# Side-chain substitutions in a minibinder against a phosphate-binding protein

An arginine projects from a helix at this site, offering a charged tip for pairing and a long stem for packing. It belongs to the target, a phosphate ABC transporter substrate-binding protein from Alteromonadaceae.

Target sequence: MNLTLTLALLMSSQPAKASDEIIVVANLAEPAGTMQKHEVRNLFMGGASSGLEPVTLVPGAQTRLIFNARIVGLTESRIQSYWAQMRFSGRNKAPVQVQSVDAMMEYLLENQGSVGYLPADVTLPETLTVLYTSG

Starting binder, a 75-residue helical miniprotein: MSEASRRERRLFMAEFEILGILDDHEELLPPDLREELRSFAVRLDDGAAIPSVSEEEVREAIRRARRAVEEAKRQ

Structure prediction before any mutation:
Amino acid sequence: MNLTLTLALLMSSQPAKASDEIIVVANLAEPAGTMQKHEVRNLFMGGASSGLEPVTLVPGAQTRLIFNARIVGLTESRIQSYWAQMRFSGRNKAPVQVQSVDAMMEYLLENQGSVGYLPADVTLPETLTVLYTSG
Amino acid sequence: MSEASRRERRLFMAEFEILGILDDHEELLPPDLREELRSFAVRLDDGAAIPSVSEEEVREAIRRARRAVEEAKRQ
């Protein structure tokens, strides 16, 4: 068996991908402990008040699709209906939306008290705190 | 605010509560109750199914799930 074939077989048998994991990240004045999944859901859907500002990616972003599926547990259309209902009743506003992972990182760094999400494989500055990891 | 709007908000809250129970305590539930909650979560996530969902049946399923979780914790 030649060396080229052996190398190809090794590359094709890689372990399960970790690139679909996400982290929920906050800019906090003081370090805080982690959150449970239902606490993250409540924060992003305007349920529990912690003084934190949730920030999301725009609809259609891949990282948003993963966050909604793994953490929120709702379809995009159900989430948009929820915020339409909340806007109608005047209770809560939908989170600020940013256009990209790079914009999310920038927003989090510039806004103390903000909480957002990122792919788990990003290089995270020390000023940001991981509150939850999917998976 | 209309009663229809209040019903929709209560159903959103029930959906969130079901998801939280399943996330945290699914293994403590009897299998038929677990499947009942999963079925409600699917129906509540489907806008076309919302008008046919019985609010009372959802609330009762949640109450039974909470009781089952508490009983399992005592064992």

That arginine is target R78, which initially meets binder F12 and E15 on the first helix and L44 and D45 on the second. All structures and binding effects here are computed estimates that await experimental testing. Each trial makes substitutions in the binder and is compared with the working design, the highest-ranked variant so far.

## L11R and D24H

Problem: What follows from L11R and D24H, both on the first helix?

Solution: The variant ranks far worse and is set aside. Binder L11 only grazes target R78, while D24 hydrogen-bonds to target H38. No reliable binding arrangement emerges after the change. Repulsion from R78 or loss of the aspartate's bond could be responsible.

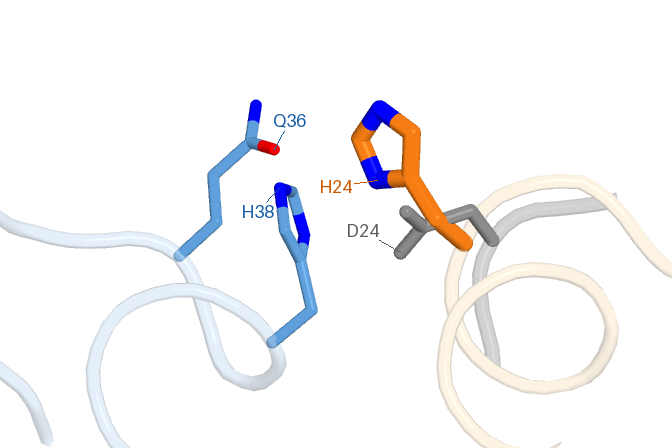
D24H with target Q36 and H38; close-ups show the old side chain in gray, the new in orange and target residues in blue. Only one of the repeated predictions is pictured each time, with dashes for its possible hydrogen bonds; the text counts only contacts that most of the models share.

## M13R

Problem: How does M13R on the first helix fare?

Solution: It brings a predicted gain and enters the working design. The methionine brushes target Y82, and the arginine holds no consistent target contact in this model, so the contacts do not explain the gain.

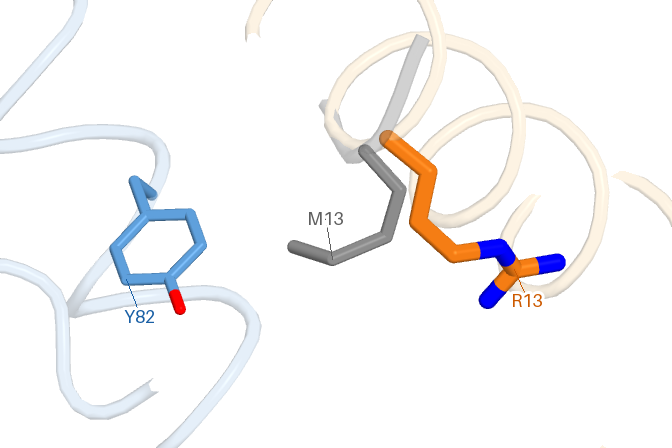
M13R with target Y82.

## R9E and E15D

Problem: What happens when R9E reverses a charge and E15D shortens an acid?

Solution: The pair ranks better and is carried forward. Binder R9 rests on target M86 but puts positive charge near target R91. E9 forms a salt bridge with R91, hydrogen-bonds to target Q85 and S89, and lies against Q85, M86 and R91. D15 gives up the salt bridge from E15 to target R78 and hardly reaches target L74, while binder I50 gains contact with R78. Turning repulsion into attraction plausibly helps, though neither substitution is tested alone.

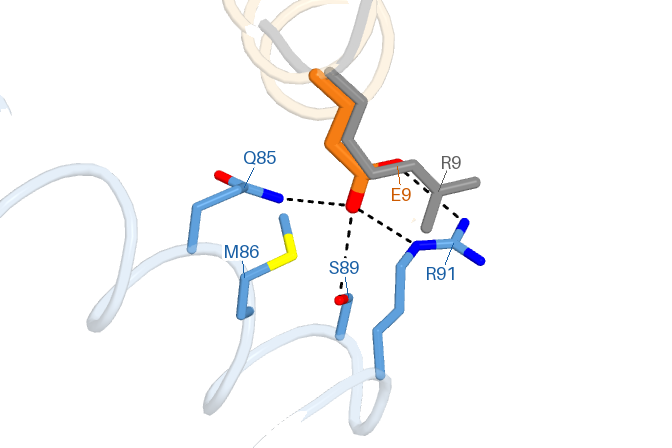
R9E with target Q85, M86, S89 and R91.

## S5T, E9H, F12L and D23N

Problem: How does the first helix respond to S5T, E9H, F12L and D23N?

Solution: A large predicted loss results, and none is kept. Beforehand, binder S5 hydrogen-bonds to target Q85, E9 pairs with target R91, F12 lies against target R78, S81 and Y82, and D23 pairs with target K37 and R41. The variant cannot be placed with confidence, perhaps because it sheds acidic charge and an aromatic ring together.

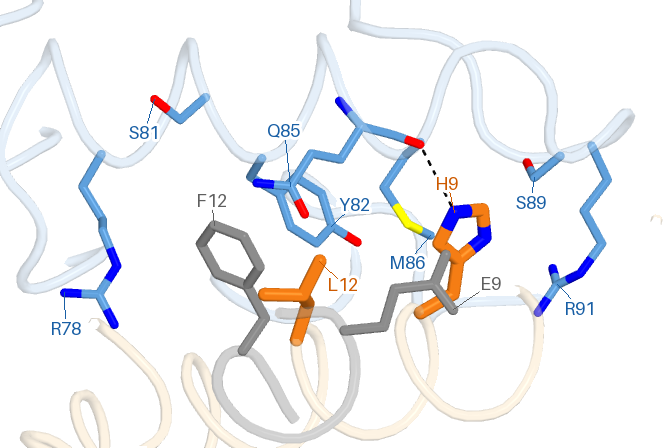
E9H and F12L with target R78, S81, Y82, Q85, M86, S89 and R91.

## E9R and F12E

Problem: Where do E9R and F12E leave the design?

Solution: It ranks far worse, so both are dropped. The model finds no dependable complex. R9 presumably restores the repulsion from target R91, while E12 puts a charge where a ring covered target R78, S81 and Y82. A nearby arginine does not necessarily make a position suitable for an acid.

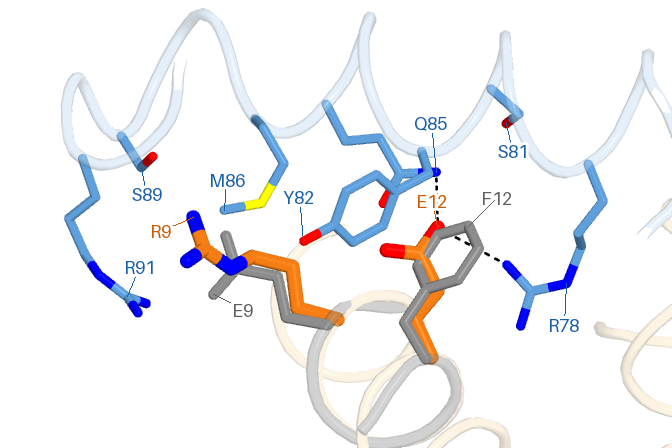
E9R and F12E with target residues including R78, Y82, M86 and R91.

## F16L

Problem: What does F16L, an exchange of a ring for a branched side chain, do?

Solution: The ranking is about level, and the working design keeps F16. The phenylalanine touches target M45, L74 and Y82, whereas leucine touches target R41 and M45. Binder F12 picks up M45 and L74, which may compensate, while binder E9 loses its packing with target Q85 and its hydrogen bond to target S89.

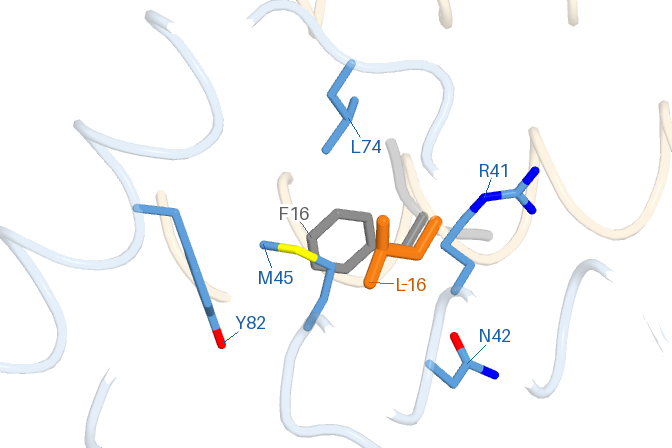
F16L with target R41, N42, M45, L74 and Y82.

## E8D, D15L, F16L and G47V

Problem: What comes of E8D, D15L and F16L on the first helix, with G47V on the third?

Solution: Together they give a predicted gain, and all four join the working design. Binder L15 nestles against target L74, which D15 scarcely reached, and V47 meets target R78 where glycine had no stable contact. L16 again lies against target R41 and M45, while the shorter D8 loses the salt bridge from E8 to R78. Since F16L alone is neutral, the added nonpolar packing at 15 and 47 is a reasonable explanation, though the individual contributions are unknown.

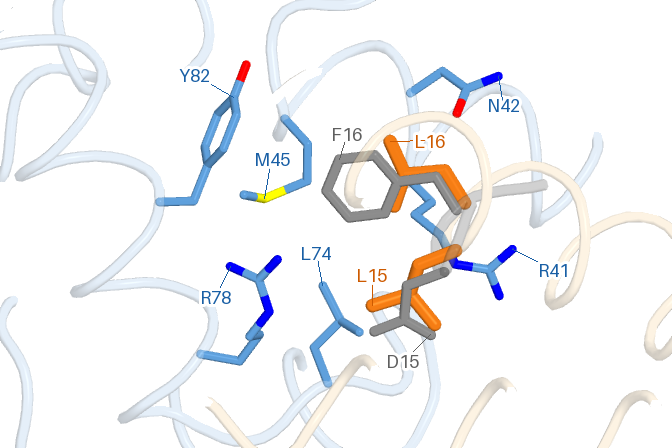
F16L and D15L with target R41, N42, M45, L74, R78 and Y82.

## D24L and L44D

Problem: How do the reciprocal substitutions D24L and L44D rank?

Solution: They rank far worse and are discarded. Binder L24 touches target H38 but cannot supply the aspartate's hydrogen bond. The backbone bond from binder L44 to target R78 disappears with D44, suggesting that a side chain can matter by positioning its backbone. Binder S5 also lets go of target Q85, and binder D45 of target L74.

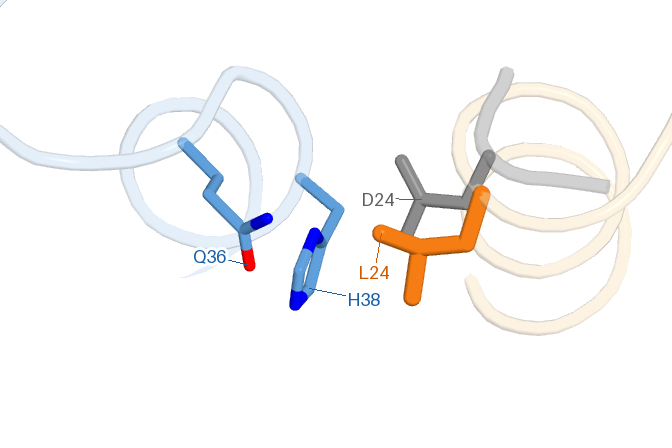
D24L with target Q36 and H38.

## D8T, R13K, D24S and L44F

Problem: What is the effect of D8T, R13K, D24S and L44F?

Solution: The predicted loss is large, and the working design stands. In that design, binder R13 now hydrogen-bonds to target Y82 and the backbone of target M45. K13 loses these bonds and sits near the like charge of target R91. Binder T8 settles against target Q85, S24 still bonds to target H38, and F44 keeps the backbone bond to target R78. Binder S5 loses its backbone bond to Q85, and D45 its contact with target L74. No single cause can be separated out.

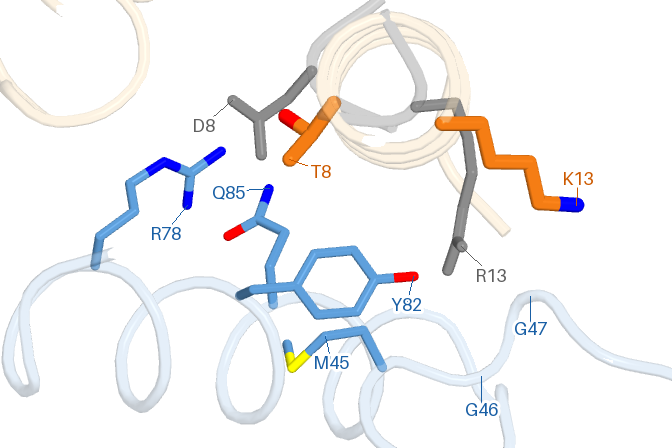
R13K and D8T with target M45, G46, G47, R78, Y82 and Q85.

## E9R and F12V

Problem: How does E9R fare alongside F12V?

Solution: This combination ranks far worse and is not retained. Binder R9 still lies against target M86 and R91, but like charges replace the salt bridge. V12 keeps target R78 and Y82 yet misses target M45 and L74, which F12 reaches. Binder M1 and S5 lose their holds on target R91 and Q85, respectively, although binder V47 gains target S81. Repulsion and reduced packing may both contribute.

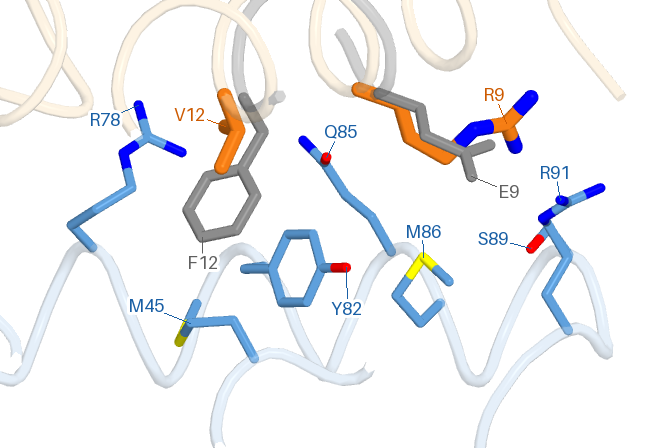
E9R and F12V with target residues including M45, R78, Y82, M86 and R91.

## S5L, R6Q, D24Y and L44Q

Problem: What do S5L, R6Q, D24Y and L44Q do together?

Solution: They produce a large predicted loss and are left behind. Binder S5, D24 and the L44 backbone had hydrogen-bonded to target Q85, H38 and R78, respectively, while R6 only skimmed target R91. The variant has no trustworthy placement, possibly because these scattered bonds are disturbed at once.

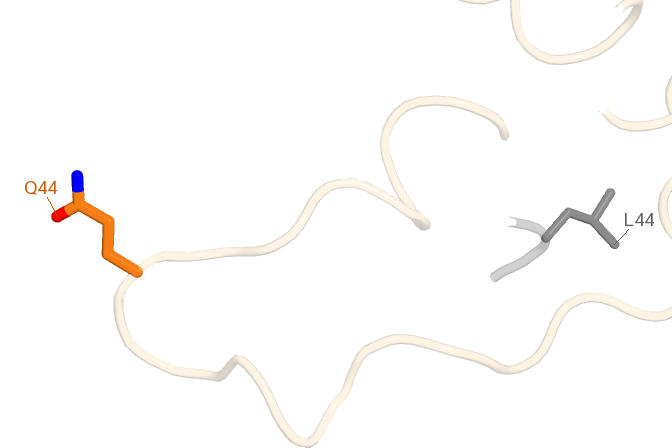
L44Q, with the variant laid onto the earlier design's pose and no target residue close enough to draw.

## R13E

Problem: Does the charge reversal R13E move the ranking?

Solution: The ranking is essentially unchanged, and R13 stays. Glutamate gives up the hydrogen bonds to target Y82 and the M45 backbone and finds no lasting partner. Binder M1 also leaves target R91, and S5 loses a bond to target Q85. The arginine's bonds therefore appear dispensable in this setting, despite the earlier gain from M13R.

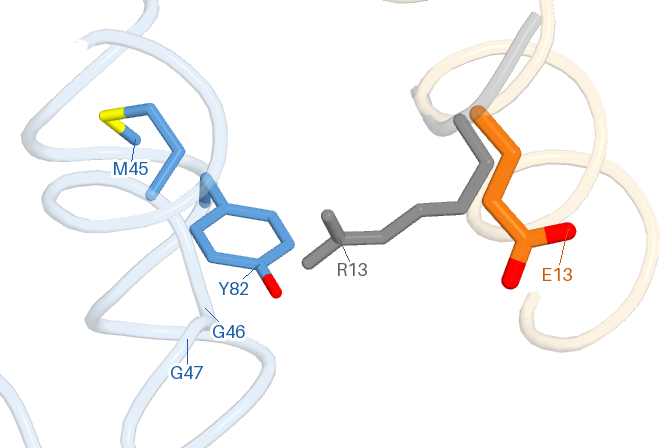
R13E with target M45, G46, G47 and Y82.

## M1S, E9H, L15W and D45L

Problem: Where does a variant with M1S, E9H, L15W and D45L land?

Solution: It ranks far worse and is passed over. In the working design, binder M1 rests on target S89 and R91, E9 pairs with R91, L15 meets target L74, and D45 hydrogen-bonds to the side chain and backbone of target T75. The new complex is too uncertain to read. Leucine cannot reproduce the aspartate's side-chain bonds and tryptophan may crowd L74, but neither effect is isolated.

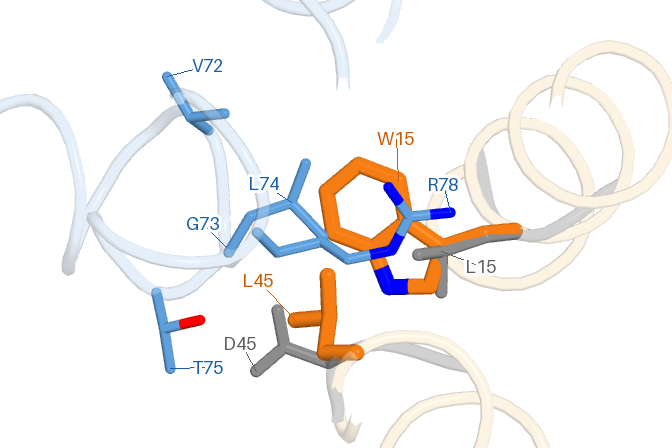
D45L and L15W, laid onto the earlier design's pose, with target V72, G73, L74, T75 and R78.

## R6P and D23M

Problem: What results from R6P and D23M on the first helix?

Solution: The outcome is a large predicted loss, and neither is adopted. Binder R6 has only glancing contact with target R91, whereas D23 forms salt bridges with target K37 and R41. No convincing complex remains. Methionine removes that charge pairing, and proline may also distort the helix.

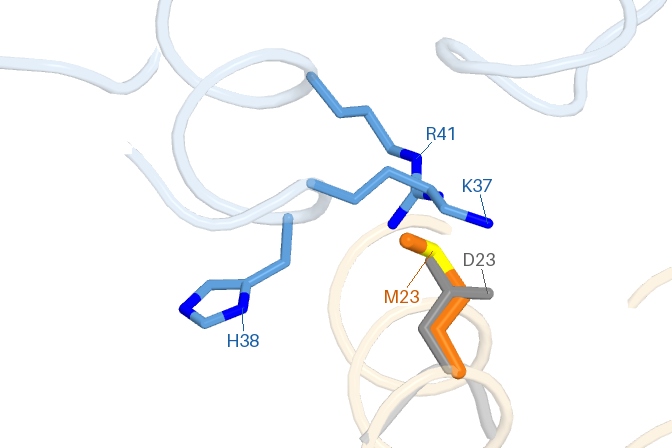
D23M, laid onto the earlier design's pose, with target K37, H38 and R41.

## D23W

Problem: What does D23W do on its own?

Solution: It ranks far worse, so D23 remains. A bulky neutral ring replaces the acid that pairs with target K37 and R41, and the binder's placement becomes unreliable. This trial isolates position 23 as sensitive, although lost charge and added bulk could each be the reason.

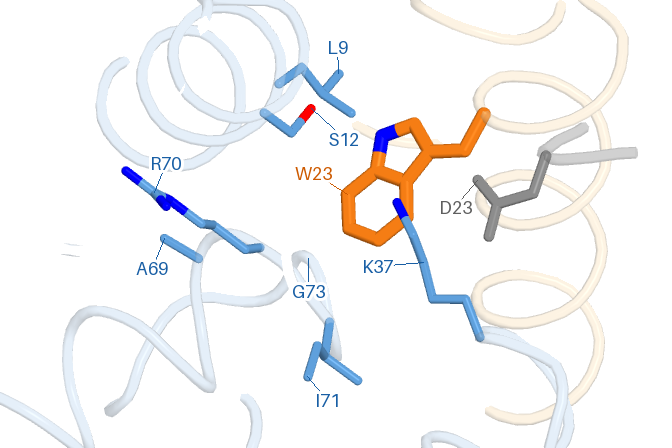
D23W with target residues including K37, A69, R70, I71 and G73.

## E9V and I50T

Problem: How does E9V combine with I50T on the third helix?

Solution: There is no clear predicted change, and the working design is retained. Binder V9 keeps contact with target M86 but loses the salt bridge to target R91, while T50 hydrogen-bonds to target R78 in place of isoleucine's packing. New bonds from binder D8 to target Q85 and from the binder D45 backbone to target T75 may offset that loss and the contacts shed by binder M1 and S5.

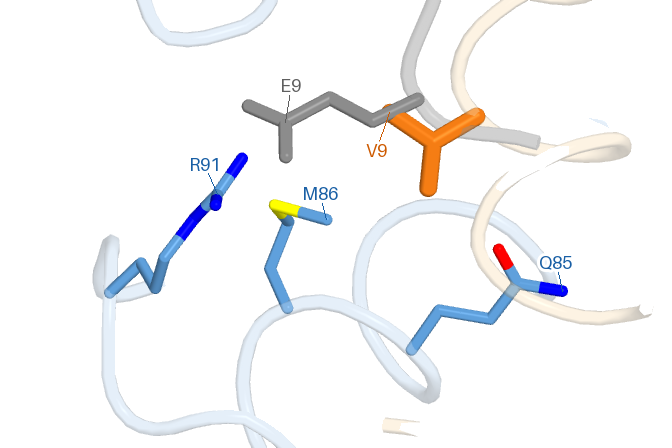
E9V with target Q85, M86 and R91.

## G20Q, D23A, L44W and D45H

Problem: What happens with G20Q and D23A on the first helix, and L44W and D45H on the second?

Solution: The set ranks far worse and is not kept. Binder G20 had lain just within reach of target H38 and R41, D23 paired with target K37 and R41, and L44 and D45 bonded to target R78 and T75, respectively. The variant yields no credible arrangement. Removing both acids while adding bulk is a plausible cause.

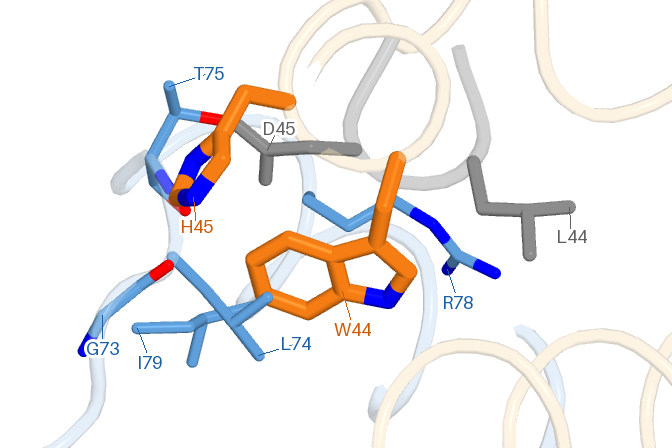
D45H and L44W, laid onto the earlier design's pose, with target G73, L74, T75, R78 and I79.

## What the target wants from a binder

The best design overall comes from the trial combining E8D, D15L, F16L and G47V, and it ranks far better than the start. Relative to the start, it carries E8D, R9E, M13R, E15L, F16L and G47V.

Final sequence: MSEASRRDERLFRALLEILGILDDHEELLPPDLREELRSFAVRLDDVAAIPSVSEEEVREAIRRARRAVEEAKRQ

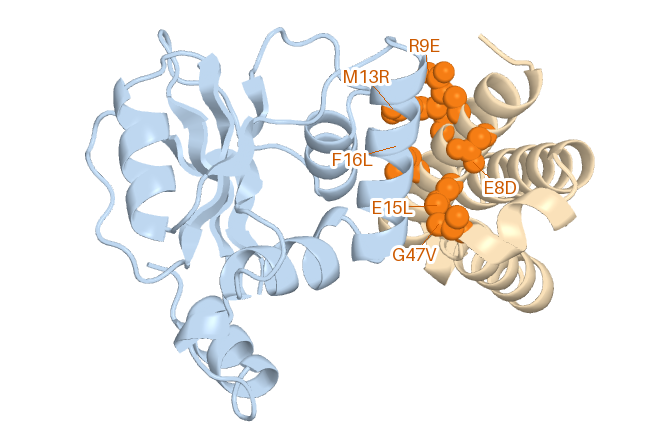
The whole final complex, with the target in pale blue, the binder in pale orange and side chains that differ from the start as orange spheres.

In this confidently modelled interface, the predictions favor a nonpolar face on the binder's first helix. F12 spans target M45, L74, R78 and Y82, supported by L15, L16 and L19, and position 16 accepts either leucine or phenylalanine. Target R78 is accommodated without a salt bridge, through packing with binder F12, V47 and I50 and a bond to the L44 backbone.

Around that face, the predictions favor acids: binder D23 for target K37 and R41, D24 for target H38, and D45 for target T75. Only D23 among these is tested alone. Binder position 9 suits glutamate opposite target R91, though valine is tolerated alongside I50T, and position 13 tolerates either charge.

The predictions argue most directly against a bulky neutral residue at binder position 23. On the less direct evidence of combined substitutions, they also favor avoiding positive charge at 9, smaller or charged side chains at 12, and replacement of D24, L44 or D45.